# Redesigning an antibody interface on NrdH-redoxin

Let me begin with a histidine, the only one in this target. It sits on a strand at the middle of the binding site, with a glycine turn on one side and a helix carrying both acidic and basic residues on the other. The target is NrdH-redoxin from an Actinomycetes bacterium, a small protein of the thioredoxin family; the sequence shown may be one domain of it. The binder is an antibody Fv, a heavy and a light variable domain.

Target, NrdH-redoxin: MTAVTYYGAEWCSDCRRSKKLMDTLGVAYLEQNVEESAELAAKAEAIAGRKNIPVIVFEDGVHLVEPSDADLYAELKIRGLAT

Starting antibody, heavy then light: VH: QVQLVQSGAEVKKPGSSVKVSCKASGGTYGNYAIGWVRQAPGQGLEWVGSVVMLLGILNYARKFQGRVTITADKSSNIAYMELTSLRFEDTAVYYCARTDQNLDRKRSRQTPGDFAVWGQGTTVTVSS VL: QSALTQPPSASGSPGQSVTISCTGTYNDVGRLNYVSWYQQHAGKVPKLMIFEASKRPSGVPDRFSGSKSGNTASLTVSGLQAEDEADYYCSSYAPKLKDQVFGGGTKLTVL

Structure prediction before any mutation:
């Protein structure tokens, strides 16, 4: 059971930035590396409605696509996942 | 562009069940929610529950837990709401409504409560 | 769990501004992080007027504006017109509770 699912890739700088923010904040997330399969890439694209990554999905189904650190942090705070 | 078309009016007896359908047509690609909102005669809007269509995530208002089941057929873009053990106070118009992740293009996100598109409503009358 | 409180009615004359309040009665719901406003004319389906407290969907006139402060969100209708006569509902979503609530509604009368 994971409150956050992260779809990203190591070649993607926006992905690395968002991952680093969550790591720094101690937020647990399930990492879905879209480089590992076409199925994961297709799922991320289906959620986002476009090919952009990272895609960050919360357990209620709310998602963010390529969020700024400020927007990601604000969403994590609203959910009690960060202080 | 997106339309939500609901099934027709229902007249039901107390203790029975009703199942209302909501078909999305002209829809757009992406992760969206279908919410169910009812309105009793002369009363306000009341959220019943929602389904996030792509992910199959269900949320129910506490008042209706145990009596409502929301389901979805992703292949046909139809959502359903079934309400059981009907009472006279369940007489209402039942709306389906859909979120739109393109409301804020900068964030490209879906929020469960921003119902941008509404179905025409389905009148459910519970009488003896 | 907690309700959103709206005044049951509001009124104004054409050309004036009217503000409708929406006050949370509990901290998580009353944070108003996902506040929406809906307009409903008699016999019609609701229409989304404001989302995220202050943003307007495409096609909504800019004389409709939203704001929030503390536990209170506000919808302001400026340049009041006869067609603005309708019921107005606020709504909020609480991610921690996975719960959506509507306010009781405000009947706006144009005098």
């Amino acid at each position: 059971m994971t409150a956050v699912t992260y779809y990203g890739a190591e070649w993607c700088s926006d992905c690395r930035r968002s991952k680093k923010l969550m790591d720094t904040l101690g937020v647990a997330y399930l990492e879905q590396n879209v480089e590992e399969s076409a199925e994961l890439a297709a799922k991320a694209e289906a959620i986002a409605g476009r090919k952009n990554i990272p895609v960050i999905v919360f357990e209620d189904g709310v998602h963010l696509v390529e969020p700024s650190d400020a927007d990601l942090y604000a969403e994590l705070k609203i959910r009690g996942l960060a202080t | 562009q997106v339309q939500l078309v609901q099934s027709g009016a229902e007249v039901k007896k107390p203790g029975s069940s009703v199942k209302v359908s909501c078909k999305a047509s002209g829809g757009t690609y992406g992760n969206y929610a279908i919410g169910w909102v009812r309105q009793a005669p002369g009363q306000g809007l009341e959220w019943v529950g929602s389904v996030v269509m792509l992910l199959g995530i269900l949320n129910y208002a506490r008042k209706f837990q145990g009596r409502v089941t929301i389901t979805a057929d992703k292949s046909s873009n139809i959502a359903y709401m079934e309400l059981t053990s009907l009472r006279f106070e369940d007489t209402a118009v039942y709306y389906c409504a859909r979120t739109d992740q393109n409301l804020d293009r900068k964030r490209s996100r879906q929020t469960p409560g921003d119902f941008a598109v509404w179905g025409q409503g389905t009148t459910v009358t519970v009488s003896s | 769990q907690s309700a959103l409180t709206q005044p049951p009615s509001a009124s104004g004359s054409p050309g004036q501004s009217v503000t409708i309040s929406c006050t949370g009665t509990y901290n998580d719901v009353g944070r108003l992080n996902y506040v929406s406003w809906y307009q409903q004319h008699a016999g019609k389906v609701p229409k989304l007027m404001i989302f995220e407290a202050s943003k307007r969907p495409s096609g909504v006139p800019d004389r409709f504006s939203g704001s929030k402060s503390g536990n209170t969100a506000s919808l302001t209708v400026s340049g009041l017109q006869a067609e603005d006569e309708a019921d107005y509902y606020c709504s909020s979503y609480a991610p921690k509770l996975k719960d959506q609530v509507f306010g009781g509604g405000t009947k706006l009368t144009v005098l």

Residues are counted straight along each chain as shown. The binding outcomes were inferred from predicted structures, so both are computed and neither was measured.

That histidine is His63. In the starting model, heavy Asn31, Ser108 and Gln110 all met it. Around it, heavy Leu54 and Leu55 rested on target Ile47, heavy Arg109 paired with Glu75, and light Tyr93 covered Asp60. Each variant below was built on the working design, meaning the best one so far, and compared with it.

## Light K96R

For K96R in the light chain's third loop (L3), the model expected binding to hold, and the working design stayed as it was. Lys96 lay against the target's Arg79, and Arg96 did the same. The replacement kept both the positive charge and the partner, which probably explains why so little changed.

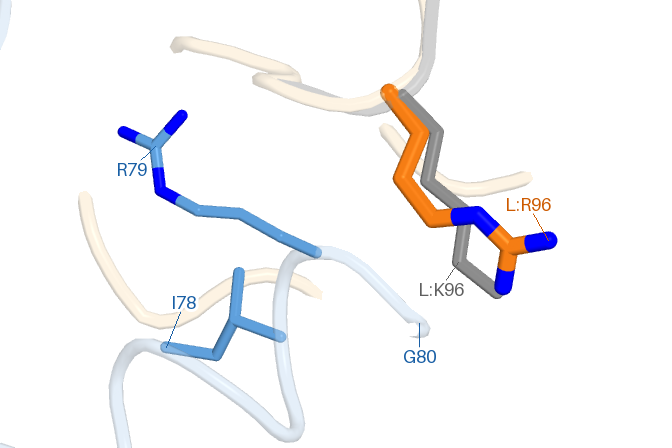
Light K96R beside target residues Ile78, Arg79 and Gly80, with the old side chain gray, the new one orange and the target blue. The close-ups each come from a single predicted structure, whose polar contacts are dashed; the text goes by what most predictions agree on, which may be fewer bonds.

## Heavy Q110F

Q110F, in the heavy chain's third loop (H3), was expected to leave affinity for the target intact, so it was not carried forward. Gln110 had rested on His63. Phe110 turned to Gly61 and Val62 instead. One patch of contact was traded for another, and that may be why the prediction barely moved.

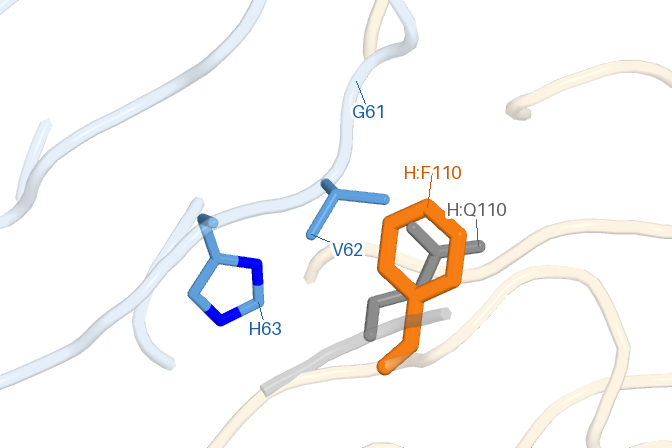
Heavy Q110F near target residues Gly61, Val62 and His63.

## Heavy Q101P, R105K and G113F with light K96R

When these four replacements were introduced together into the working design, predicted binding to the target was improved, and all four were carried forward. Heavy Pro101 gave up a marginal contact near Ile47. Heavy Lys105 gained a hydrogen bond from its backbone to Arg50, and heavy Phe113 came near Asp60 and Val62. Light Arg96 still lay on Arg79 and now also bonded to the backbone of Lys77 and Ile78. Heavy Asn59, Arg109 and Pro112 gained target contacts too. Light K96R had looked neutral alone, but nothing here separates the other three, so the credit belongs to the group.

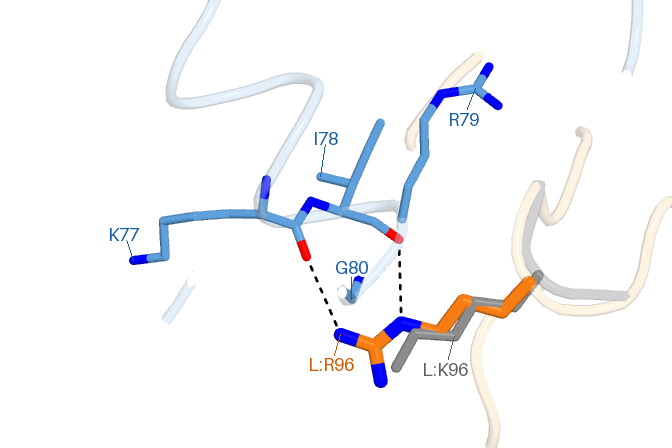
Light K96R from the four-part variant, with target residues Lys77, Ile78, Arg79 and Gly80.

## Heavy Q110H

Carrying Q110H, the antibody was predicted to attach more firmly, and His110 joined the working design. Gln110 had paired backbone to backbone with the target's His63 and rested its side chain there. His110 did both as well, so the contact list alone doesn't show the gain. One inference is that a ring both aromatic and polar suits His63 better than glutamine's polar chain or phenylalanine's purely greasy ring.

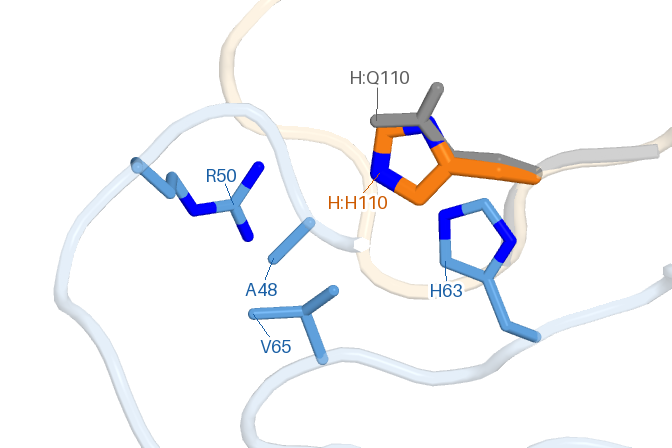
Heavy Q110H with target residues Ala48, Arg50, His63 and Val65.

## Heavy T111Y

Quick pass on T111Y, next door in H3: by prediction it seemed binding-neutral, and Thr111 stayed. Both side chains rested on the target's Val62. Tyr111 added a hydrogen bond to Glu75, while light Tyr34 lost its bond to Arg79. The two changes may have offset each other.

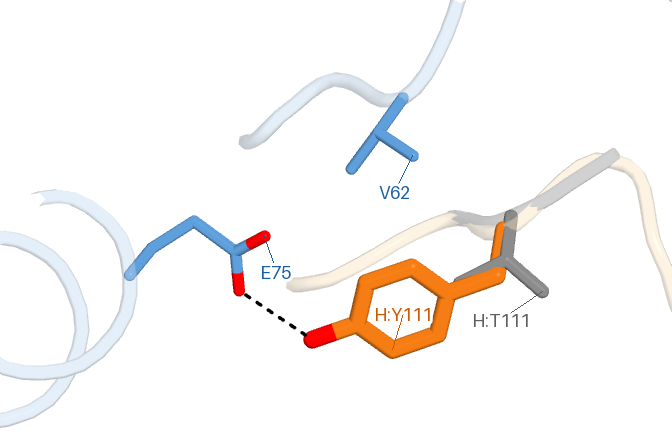
Heavy T111Y with target residues Val62 and Glu75.

## Heavy N31F, I57H and K106H with light N33G

For these four together, the model expected binding to fall, and none was kept. Heavy Phe31 spread from Ile47 onto Gly61 and His63. Heavy His57 left Asp60 but bonded to the backbone of Glu59 and Gly61. Heavy His106, like Lys106, came only marginally near Arg50. Light Gly33 lost the contact Asn33 had made with Ile78, as expected of a residue with no side chain. That loss may have contributed, but the variant can't say which replacement did the harm.

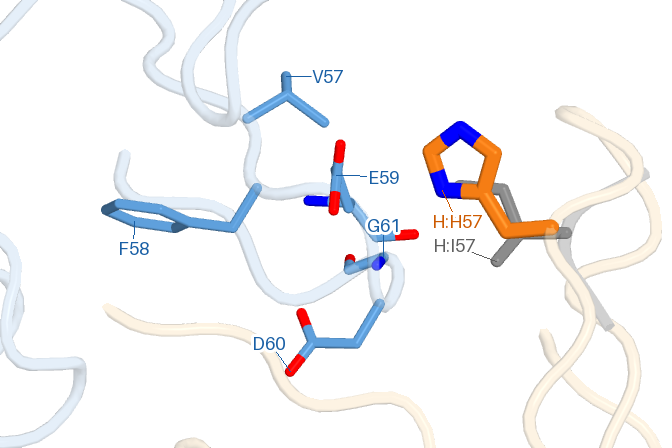
Heavy I57H from the four-part variant, with target residues Val57, Phe58, Glu59, Asp60 and Gly61.

## Heavy N59H

N59H, in the heavy chain's second loop (H2), was expected to lower affinity for the target, and Asn59 stayed. The contacts don't explain this. Asn59 rested on Asp60 and its side chain bonded to that residue's backbone; His59 did the same. Elsewhere, heavy Asn31 even gained contacts with Gly61 and His63, while heavy Ile57 let go of Glu59.

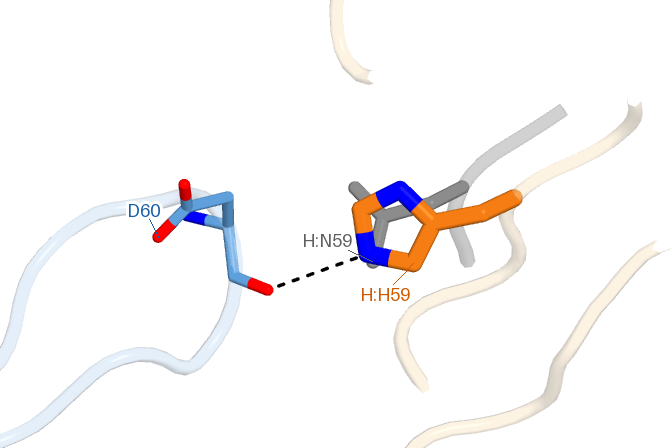
Heavy N59H with target residue Asp60.

## Heavy I57T, S108L and P112T with light Y34M

When these four were introduced into the working design, predicted binding to the target was weakened, and the design stayed as it was. Heavy Thr57 still reached Asp60, and added Gly61. Heavy Leu108 rested on Leu64 and Asp71 but lost Ser108's backbone pairing with Val65. Heavy Thr112 lost proline's contact with Gly61 and Val62. Light Met34 kept Ile78 but, lacking a hydroxyl, lost tyrosine's hydrogen bonds to Glu75 and Arg79. Several useful contacts went at once, and the blame can't be divided.

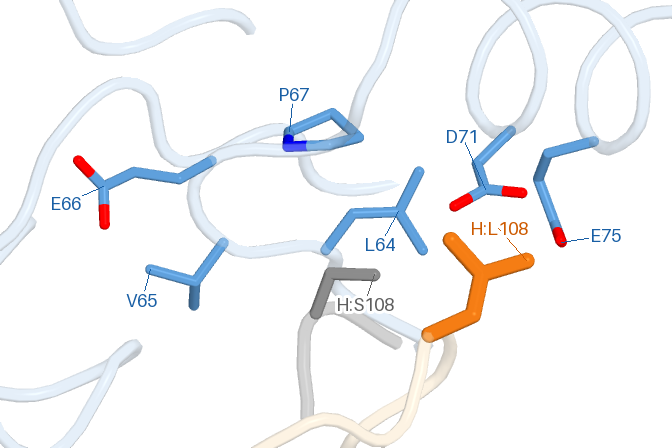
Heavy S108L from the four-part variant, with target residues Leu64, Val65, Glu66, Pro67, Asp71 and Glu75.

## Heavy N31Y and L55W with light Y34G and P95D

Carrying these four, the antibody was predicted to attach far less firmly, and all were dropped. The heavy chain actually touched more: Tyr31 reached Ile47, Gly61 and His63, and Trp55 reached Tyr7 and Lys43 as well as Ile47. The light chain fared differently. Gly34 lost every contact Tyr34 had made, and Asp95 paired with Arg79 but sat close to Glu75, which shares its negative charge. That repulsion is a plausible cost, though not an isolated one.

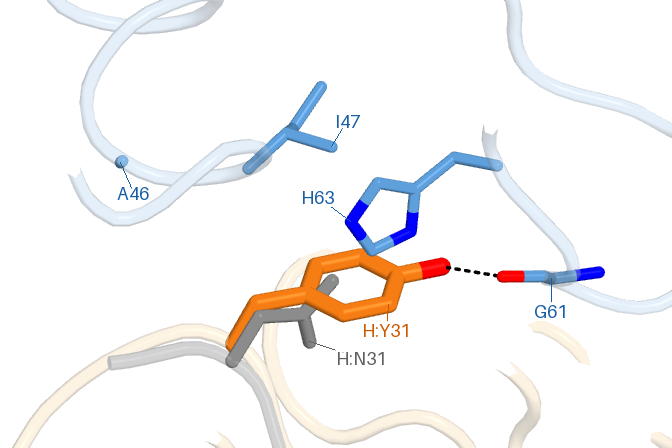
Heavy N31Y from the four-part variant, with target residues Ala46, Ile47, Gly61 and His63.

## Light Y34K

Quick pass on Y34K, in the light chain's first loop (L1): by prediction it seemed to help binding, and Lys34 was carried forward. This is a puzzle. Tyr34 had rested on Val62 and Ile78 and bonded to Glu75 and Arg79, whereas Lys34 made no lasting contact of its own. Its neighbors moved instead: light Arg31 formed a salt bridge with Asp71, and light Leu32 settled on Ala74. The gain may come from that rearrangement, but the contacts don't settle it.

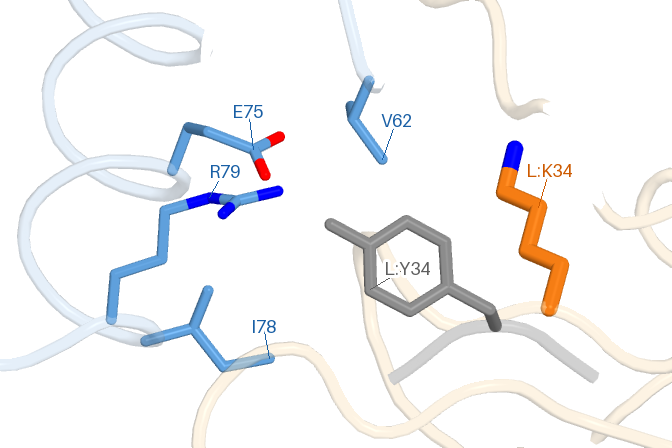
Light Y34K with target residues Val62, Glu75, Ile78 and Arg79.

## Heavy S108G

For S108G, the model expected binding to fall steeply, and Ser108 stayed. The backbone pairing with the target's Val65 survived, so the direct contact doesn't explain the drop. Nearby, heavy Arg107 lost its backbone bond to Arg50, heavy Arg109 slipped off Val62, and light Arg31 lost Asp71. The small polar side chain may help hold this stretch in place, an inference the contacts only hint at.

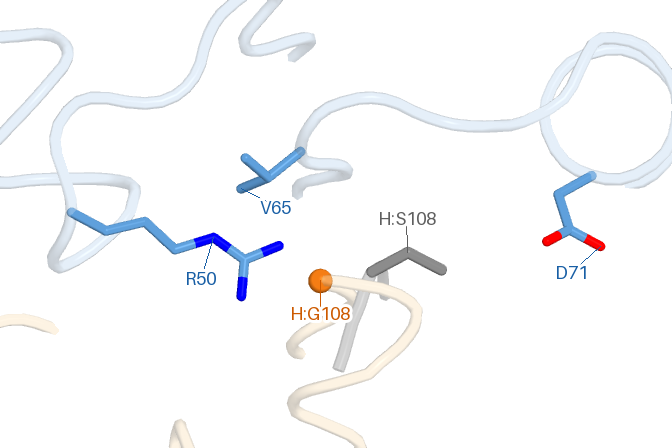
Heavy S108G with target residues Arg50, Val65 and Asp71.

## Heavy R109S

R109S was expected to lower affinity for the target, and Arg109 stayed. Arginine had rested on Val62 and Leu64 and formed a salt bridge with Glu75, despite sitting close to the like-charged Arg79. Ser109 came only marginally near the target. A short, uncharged side chain can't replace that reach or that charge, which is the likely reason for the loss.

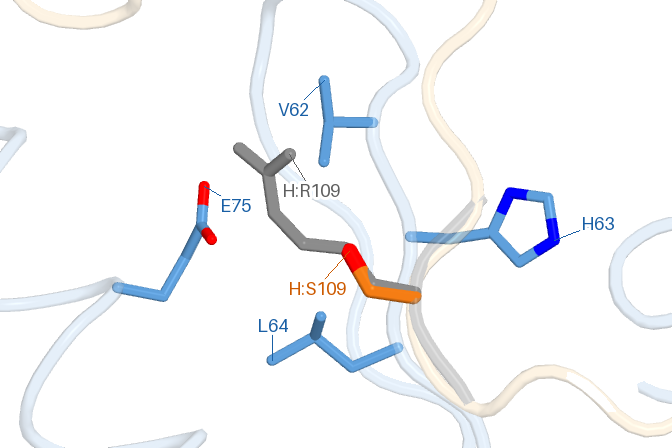
Heavy R109S with target residues Val62, His63, Leu64 and Glu75.

## Heavy I57V

When I57V was introduced into the working design, predicted binding to the target was left essentially unchanged, and Ile57 stayed. Isoleucine had touched Glu59 and Asp60; the slightly smaller valine kept only Asp60. The lost contact with Glu59 apparently mattered little.

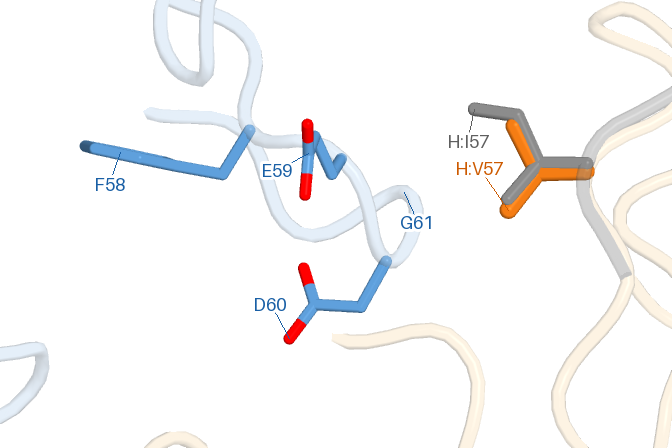
Heavy I57V with target residues Phe58, Glu59, Asp60 and Gly61.

## Light Y93K

Carrying Y93K in L3, the antibody was predicted to attach far less firmly, and Tyr93 stayed. Tyrosine had both rested on Asp60 and hydrogen-bonded to it. Lys93 offered a salt bridge to the same aspartate, which sounds like a fair exchange. Yet heavy Asn59 also lost its hold on Asp60. The likely lesson is that charge alone didn't make up for the tyrosine's broad ring.

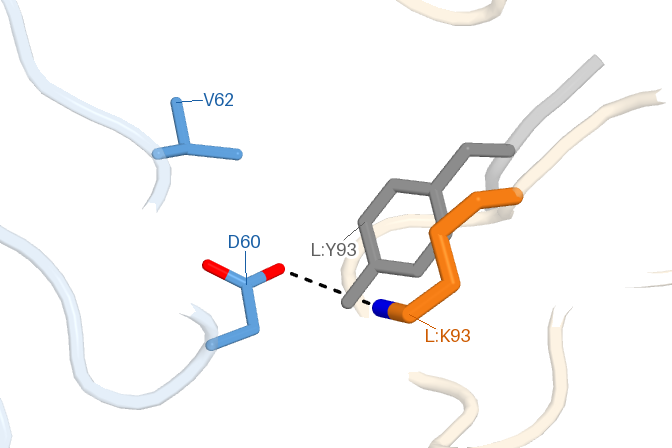
Light Y93K with target residues Asp60 and Val62.

## Light R96F

Quick pass on R96F: by prediction it seemed to hurt binding, and Arg96 stayed. In the working design, Arg96 was only marginally close to Lys77, Ile78 and Gly80. Phe96 settled on Gly80, while light Arg31 lost its salt bridge with Asp71. A greasy ring probably gains little at this polar, charged edge of the target.

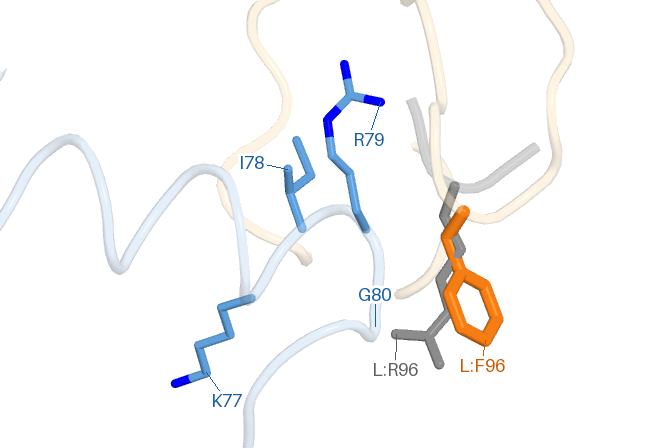
Light R96F with target residues Lys77, Ile78, Arg79 and Gly80.

## Heavy R107S

For R107S, the model expected binding to hold, and the working design was unchanged. Arg107 met the target's Arg50 through its backbone, and Ser107 kept that bond, which probably explains the tolerance. Light Arg31 again lost Asp71, this time at no predicted cost.

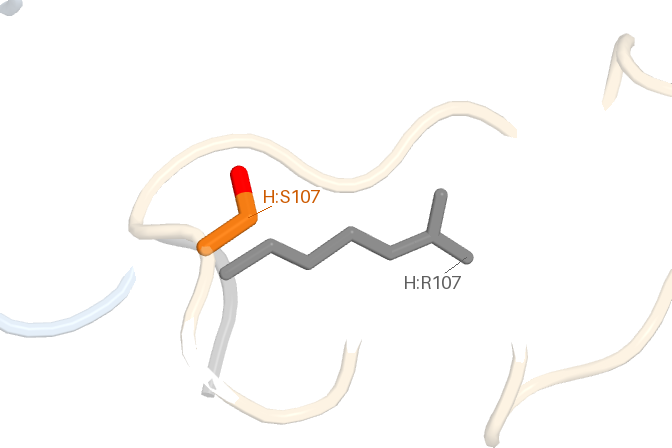
Heavy R107S, with no target residue close enough to be drawn.

## Heavy H110V

H110V was expected to lower affinity for the target by a large margin, and His110 stayed. Val110 still paired with the backbone of His63 and rested on it. What disappeared lay elsewhere: the bond from heavy Asn31 to Ile47, and those from heavy Lys105 and Arg107 to Arg50. Valine is neither aromatic nor polar, which may be why it served so poorly here.

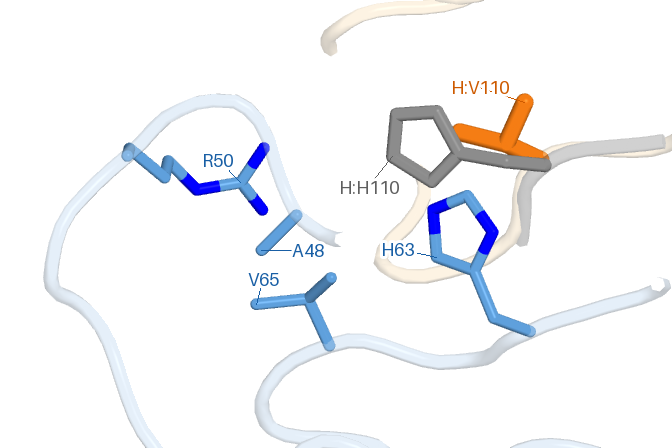
Heavy H110V with target residues Ala48, Arg50, His63 and Val65.

## Heavy I57T

When I57T was introduced into the working design, predicted binding to the target was left essentially unchanged, and Ile57 stayed. Like valine, Thr57 kept Asp60 and let go of Glu59. Contact with Asp60 seems to be enough at this position, whether the side chain is greasy or partly polar.

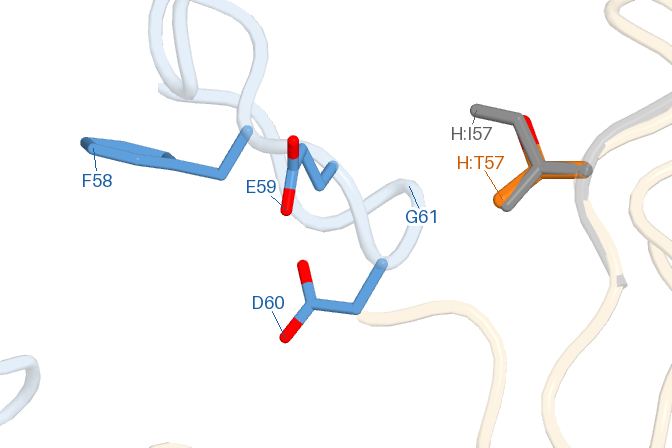
Heavy I57T with target residues Phe58, Glu59, Asp60 and Gly61.

## The best design

The best design carried heavy Q101P, R105K, Q110H and G113F, with light Y34K and K96R. It was predicted to bind far better than the starting antibody.

Best antibody, heavy then light: VH: QVQLVQSGAEVKKPGSSVKVSCKASGGTYGNYAIGWVRQAPGQGLEWVGSVVMLLGILNYARKFQGRVTITADKSSNIAYMELTSLRFEDTAVYYCARTDPNLDKKRSRHTPFDFAVWGQGTTVTVSS VL: QSALTQPPSASGSPGQSVTISCTGTYNDVGRLNKVSWYQQHAGKVPKLMIFEASKRPSGVPDRFSGSKSGNTASLTVSGLQAEDEADYYCSSYAPRLKDQVFGGGTKLTVL

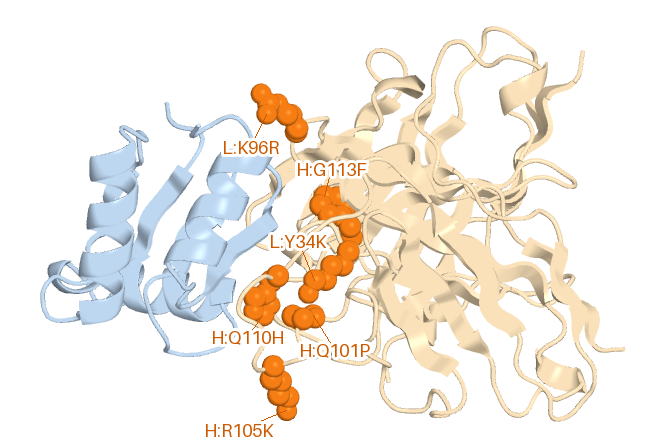
The whole final complex, with the target pale blue, the antibody pale orange and the side chains that differ from the start shown as orange spheres.

## What this target wants from a binder

The predictions favor a heavy-chain H3 loop laid along the strand from Val62 to Val65. At 110, facing His63, they favor histidine; glutamine and phenylalanine ranked level with each other, and valine did badly. At 109 they favor arginine, long enough to cover Val62 and Leu64 and charged to pair with Glu75. At 108 they favor serine: glycine was costly, and leucine appeared only in a losing group.

Asp60 wants a broad, polar aromatic at light 93, where tyrosine far outranked lysine. Heavy Asn59 is best left alone, while heavy 57 accepts isoleucine, valine or threonine.

Near the helix end, light 96 takes lysine or arginine but not phenylalanine. Light 34 favored lysine over tyrosine, for reasons the contacts leave open. An acidic residue at light 95, near Glu75, looks risky, though it was tried only in company. Heavy 107 can lose its charge, since its backbone does the work.

The broader caution is that more contact did not always mean better predicted binding. Larger aromatics at heavy 31 touched more of the target, yet both times they belonged to groups that lost.